Student: Which surface does this nanobody cover on its target, an HTH gntR-type domain-containing protein from Enterocloster clostridioformis?

The target sequence is MKSIAKQRIDSIVYERLLENIKKGVWKSGDKLPSEPELSKQLSVSRASVRSALNKLKVIGLIEVRKGFLCVGRRGAF

The starting nanobody is QVQLQESGGGLVQPGGSLRLSCAASGSIFSNAVFGWYRQPPGKQREWVATIFSSGFPAYADSVKGRFAISRDNAKNTVYLQMNDLKPEDTAVYYCNADHGDEDSWGQGTQVTVSS

Tutor: Mainly a helical stretch near the target's N-terminus, with hydrophobic Ile4, Ala5, Ile9, Ile12 and Val13 among basic Lys6, Arg8 and Arg16, plus the loop at Ser43 and Val44. The binder covers it with its CDR loops and framework. Numbering is sequential along each chain. Every structure and every gain, loss or tie here is computed, not measured.

Student: What does F34V/S54D/F56W do to the binder?

Tutor: It is predicted to improve binding greatly, and becomes the running best. In CDR2, Ser54 only grazes target Ser43, whereas Asp54 forms a salt bridge with target Arg16. Trp56 keeps phenylalanine's packing on Arg16, and its larger ring also reaches target Ile12. Position 34 in CDR1 makes no steady contact either way. The CDR2 gains plausibly outweigh a lost hydrogen bond from binder Asp103 to target Ser3, though no change is tested alone.

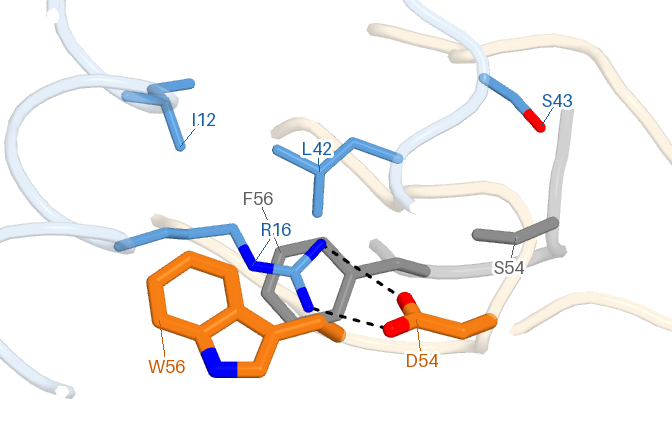
F56W and S54D near target Ile12, Arg16, Leu42 and Ser43, with old side chains gray, new ones orange and target residues blue. The close-ups each come from a single predicted structure, whose polar contacts are dashed; some don't hold up in repeat predictions, and the text doesn't count them.

Student: Building on that, what about F52K/W56Y/N96P?

Tutor: This step is expected to reduce affinity sharply. In the running best, CDR2's Phe52 rests on target Ile12, Val13 and Val44, Trp56 on Ile12 and Arg16, and CDR3's Asn96 on Ala5. The variant cannot be placed reliably, so its contacts are unknown. Lysine may be unwelcome on a hydrophobic patch near an arginine.

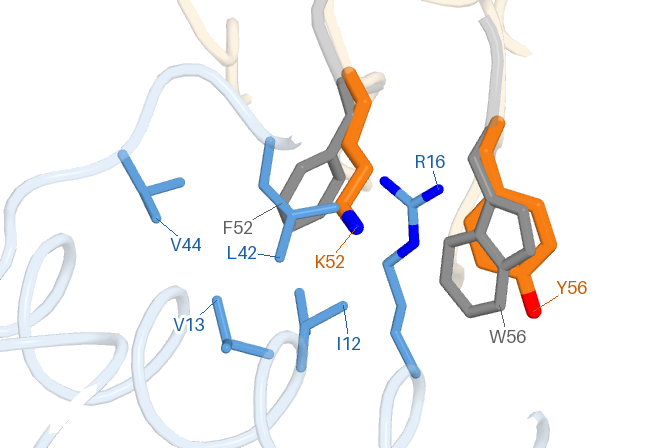
F52K and W56Y, overlaid on the earlier design's pose, near target Ile12, Val13, Arg16 and Val44.

Student: And S53V/D54V/G100N?

Tutor: It is predicted to be deleterious. Val53 packs against target Ser43 where serine made a hydrogen bond, and Val54 gives up the Arg16 bridge to brush target Gln41. In CDR3, Asn100 loses glycine's backbone hydrogen bond to target Lys6, whose salt bridge passes from binder Asp98 to Asp101. The lost polar pairings probably explain the decline.

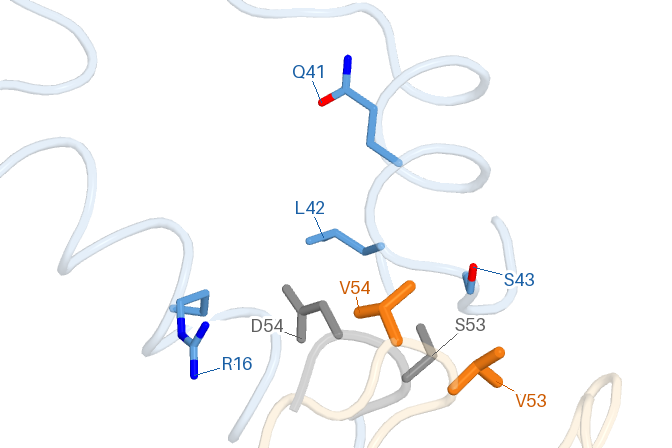
S53V and D54V with target Arg16, Gln41, Leu42 and Ser43.

Student: How does N31F/S53V/D54N fare?

Tutor: It is predicted to impair binding severely. Phe31 in CDR1 loses asparagine's light touch on target Ser43, and Val53 again trades a hydrogen bond for packing. Asn54 resembles aspartate but is uncharged, and it bonds to the target's Gln41 backbone instead of Arg16. That suggests the charge matters.

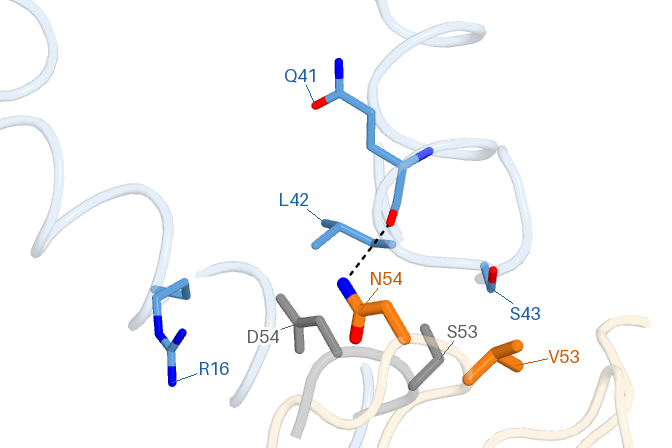
S53V and D54N beside target Arg16, Gln41 and Ser43.

Student: What happens with N96I/D98N/G100S, all in CDR3?

Tutor: The step is predicted to be neutral, so the running best stays. Ile96 has less contact with target Ala5, and Ser100 drops the backbone bond to target Lys6. Asn98 loses the Lys6 salt bridge but bonds to target Ser3 and packs on Ala5 and Ile9. Binder Asp101 and Asp103 gain hydrogen bonds to target Ser45 and Ser3, respectively, which may balance the losses.

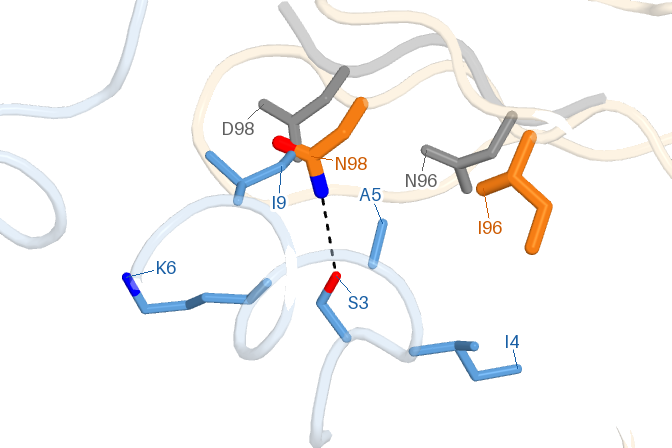
D98N and N96I near target Ser3, Ala5, Lys6 and Ile9.

Student: What about V33T/F52H/D54S?

Tutor: A large loss of affinity is expected, and no trustworthy pose emerges. Threonine and histidine add polarity where binder Val33 meets target Ile9 and Phe52 covers the hydrophobic patch, while serine removes the charge facing target Arg16. Any of these could contribute.

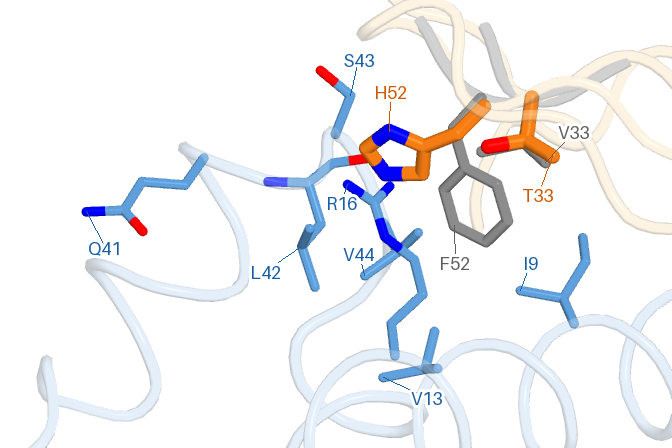
F52H and V33T, overlaid on the earlier design's pose, near target Ile9, Val13 and Val44.

Student: And I28T/S53A/D54G?

Tutor: That is predicted to be harmful. Position 28 in CDR1 has no steady contact before or after. Ala53 and Gly54 merely skim target Ser43, replacing a hydrogen bond to it and the salt bridge to Arg16. Losing that bridge is again a likely cost.

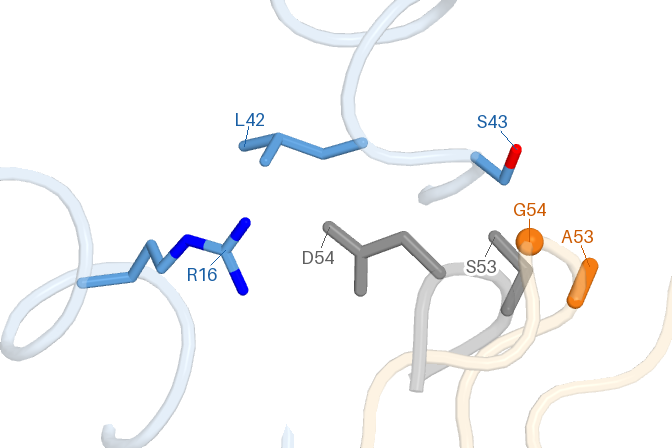
S53A and D54G with target Arg16, Leu42 and Ser43.

Student: How about N31L/D98L/D103E?

Tutor: It is expected to enhance affinity, and becomes the running best. Leu98 gives up the salt bridge to target Lys6 but packs on Ala5, Lys6 and Ile9, a surface offering plenty of hydrocarbon. Glu103 in CDR3, longer than aspartate, turns a faint contact into a hydrogen bond with target Ser3 and packs on Lys6. Position 31 goes from grazing target Ser43 to bonding with it through the binder's backbone. Binder Phe52 also gains target Ile9 and Leu42, although Trp56 leaves Ile12. The credit cannot be divided among the changes.

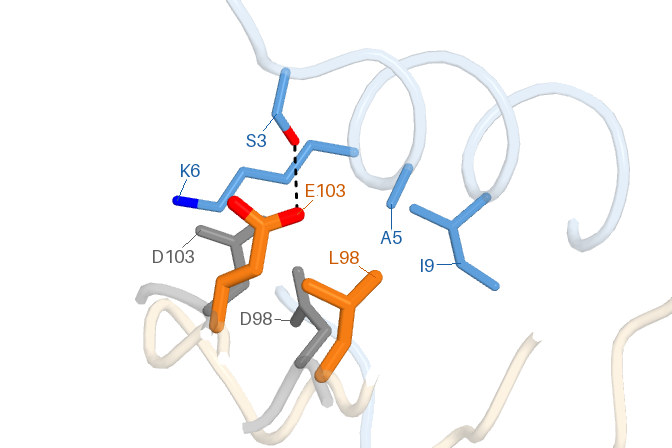
D98L and D103E near target Ser3, Ala5, Lys6 and Ile9.

Student: From there, what does V33A/F52V/L98I do?

Tutor: It is predicted to impair binding. Phe52 spans target Ile9, Ile12, Val13, Arg16 and Leu42, whereas Val52 only skims Ile12 and Arg16. Ala33 still meets Ile9, but Ile98 loses it. Valine is hydrophobic, yet probably too small to replace the ring.

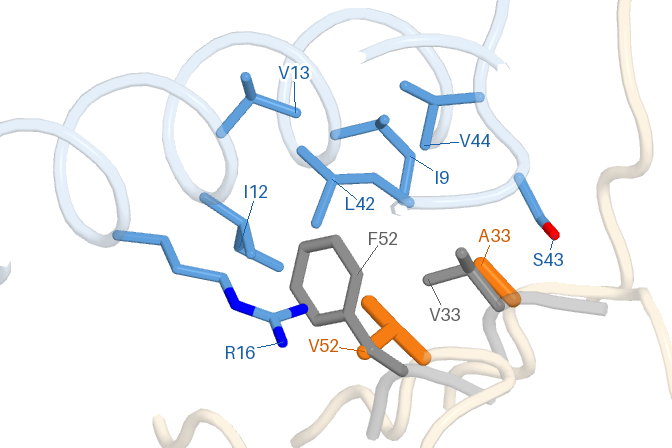
F52V and V33A against target Ile9, Ile12, Val13, Arg16 and Leu42.

Student: What if L31N/W56F/E103D restores those starting residues?

Tutor: The reversal is expected to reduce affinity. Asn31 loses the backbone bond to target Ser43. Asp103 keeps the bond to target Ser3 but no longer packs on Lys6, and binder Leu98 slips off Ala5. Phe56 still lies on target Arg16. This supports Leu31, Trp56 and Glu103 as a group.

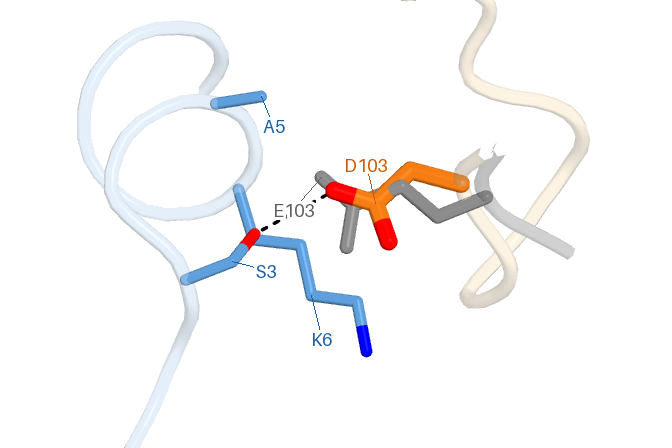
E103D with target Ser3, Ala5 and Lys6.

Student: And L31T/F52V/L98F?

Tutor: It is predicted to be strongly deleterious. Thr31 keeps the backbone bond to target Ser43, and Phe98 covers the same residues as leucine. Val52, however, only brushes target Ile12 and Leu42, and binder Asp101 loses its backbone bond to Lys6. New packing of binder Trp56 on target Ile12 and Glu15 apparently cannot compensate.

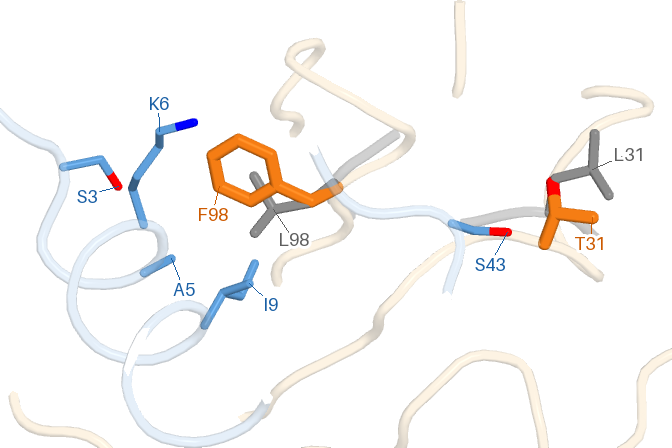
L98F and L31T near target Ala5, Lys6, Ile9 and Ser43.

Student: What comes of F52G/N96G/G100H?

Tutor: Binding is predicted to be greatly impaired, with no dependable pose. Glycines remove the side chains that cover the target's hydrophobic patch and Ala5, and may loosen the loops. Histidine adds bulk where binder Gly100 lightly touches target Ser43 and Ser45.

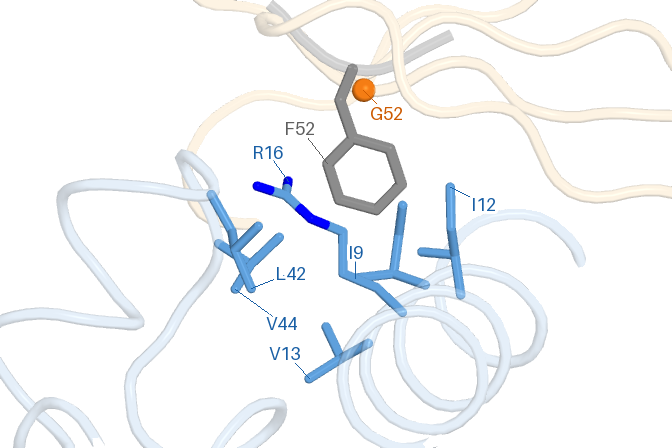
F52G with target Ile9, Ile12, Val13, Arg16, Leu42 and Val44.

Student: How does F52Y/N96G/L98T compare with the running best?

Tutor: It is predicted to be very harmful, and its placement is uncertain. Tyrosine keeps the ring but brings a hydroxyl toward hydrophobic target residues. Gly96 and Thr98 also offer less packing surface around target Ala5 and Ile9, so tyrosine alone cannot be blamed.

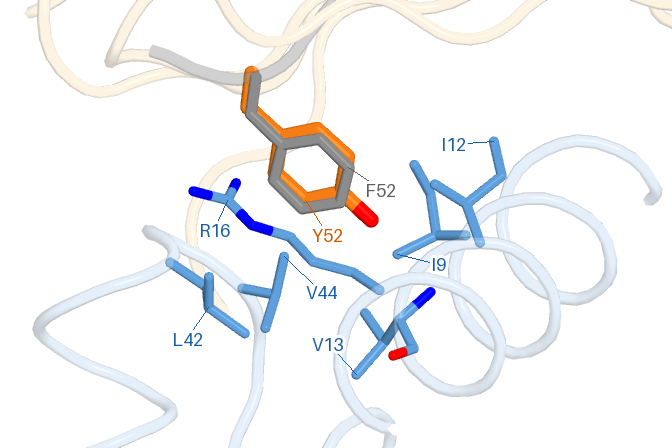
F52Y near target Ile9, Ile12, Val13, Leu42 and Val44.

Student: And F52W/D54V/G100L?

Tutor: Affinity is expected to fall steeply, again without a reliable pose. Tryptophan might crowd the patch that Phe52 covers, and leucine might crowd target Ser43 and Ser45. Val54 also cannot form the salt bridge with target Arg16.

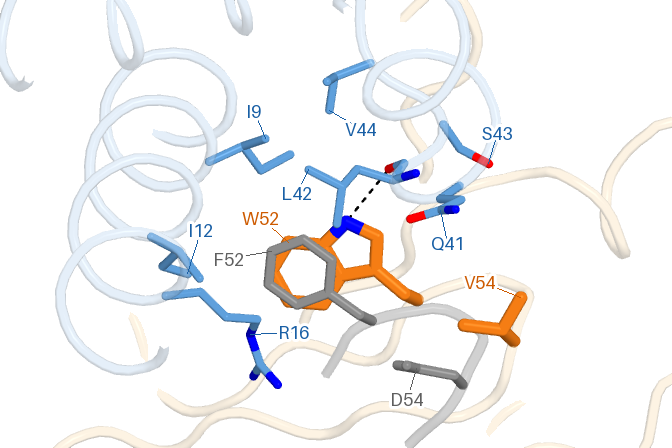
F52W and D54V beside target Ile9, Ile12, Arg16 and Leu42.

Student: What about L31D/V33P/W56D?

Tutor: This is predicted to be highly deleterious, and the binder's position is unresolved. Proline might distort CDR1, where Leu31 bonds to target Ser43 and Val33 meets Ile9. Asp56 offers target Arg16 an opposite charge, but removes the ring that packs against it.

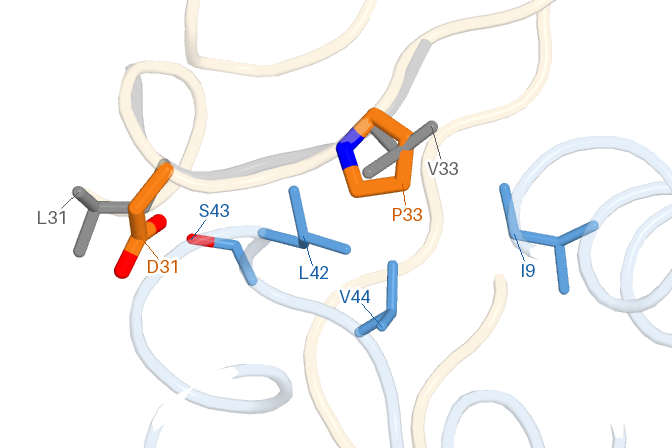
V33P and L31D, overlaid on the earlier design's pose, near target Ile9 and Ser43.

Student: And L98M/G100S/D101L in CDR3?

Tutor: The step is predicted to impair binding substantially. Met98 retains leucine's contacts, but Ser100 loses its light touch on the target loop, and Leu101 loses the backbone bond to target Lys6. Farther away, binder Phe52 leaves target Arg16 and Leu42, and Trp105 leaves Ala5, though Trp56 regains Ile12. An altered CDR3 may be shifting the whole interface.

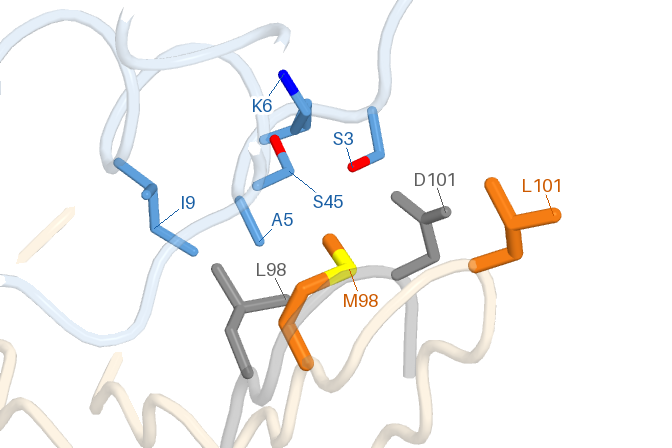
L98M and D101L near target Ala5, Lys6, Ile9 and Ser45.

Student: What does A32L/S53A/P57T do?

Tutor: It is predicted to be beneficial, and becomes the running best. Positions 32 in CDR1 and 57 in CDR2 have no steady target contact before or after. Ser53 only grazes target Ser43 by this stage, as does Ala53. Binder Trp56 regains target Ile12, while Val33 leaves Ile9 and Leu98 leaves Ala5. These contacts do not explain the gain, though loop shape might.

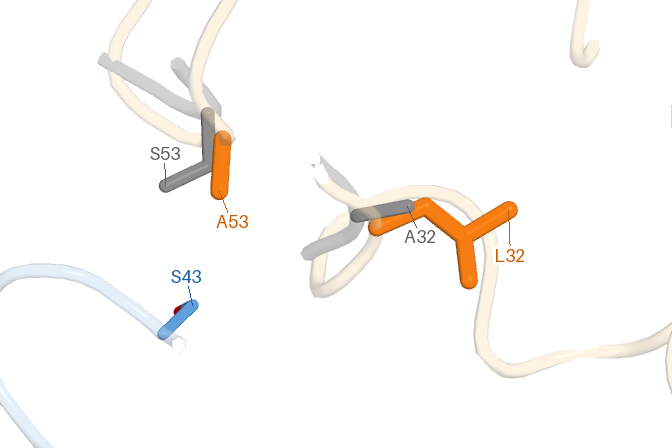
S53A and A32L with target Ser43.

Student: Which design is best overall?

Tutor: That one, which is predicted to bind far better than the start. It carries N31L/A32L/F34V/S53A/S54D/F56W/P57T/D98L/D103E.

Its sequence is QVQLQESGGGLVQPGGSLRLSCAASGSIFSLLVVGWYRQPPGKQREWVATIFADGWTAYADSVKGRFAISRDNAKNTVYLQMNDLKPEDTAVYYCNALHGDEESWGQGTQVTVSS

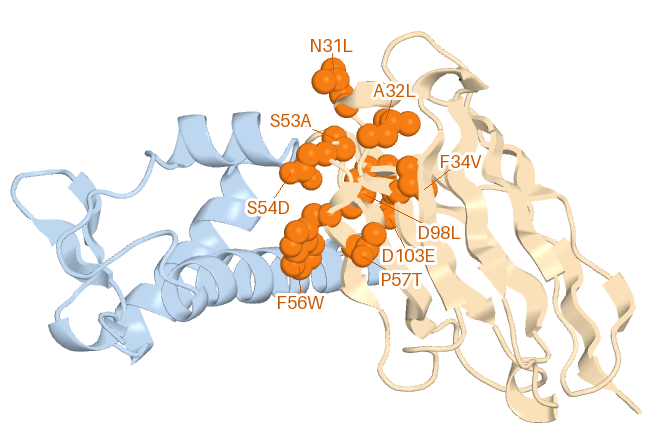
The final complex, with the target pale blue, the binder pale orange and side chains that differ from the start as orange spheres.

Student: So what does this target want from a binder?

Tutor: The predictions favor phenylalanine at binder position 52, covering target Ile9, Ile12, Val13, Leu42 and Val44. Beside it, they favor an acid at 54 to pair with target Arg16, and a large aromatic at 56 lying on Arg16 and Ile12.

In CDR3, they favor leucine at 98 against target Lys6 and Ile9, Asp101 with its backbone bond to Lys6, and glutamate at 103 reaching Ser3. Framework Tyr37 and Trp105 cover target Ile4 and Ala5, and Trp47 covers Arg8 and Ile12, although none of these is varied.

They argue against replacing Phe52, removing the charge at 54, or reworking positions 100 and 101 together. Position 53 appears not to need its hydroxyl. Because the changes always come in groups, each preference is an inference, best supported at 52 and 54, where every step replacing phenylalanine or aspartate is predicted to weaken binding.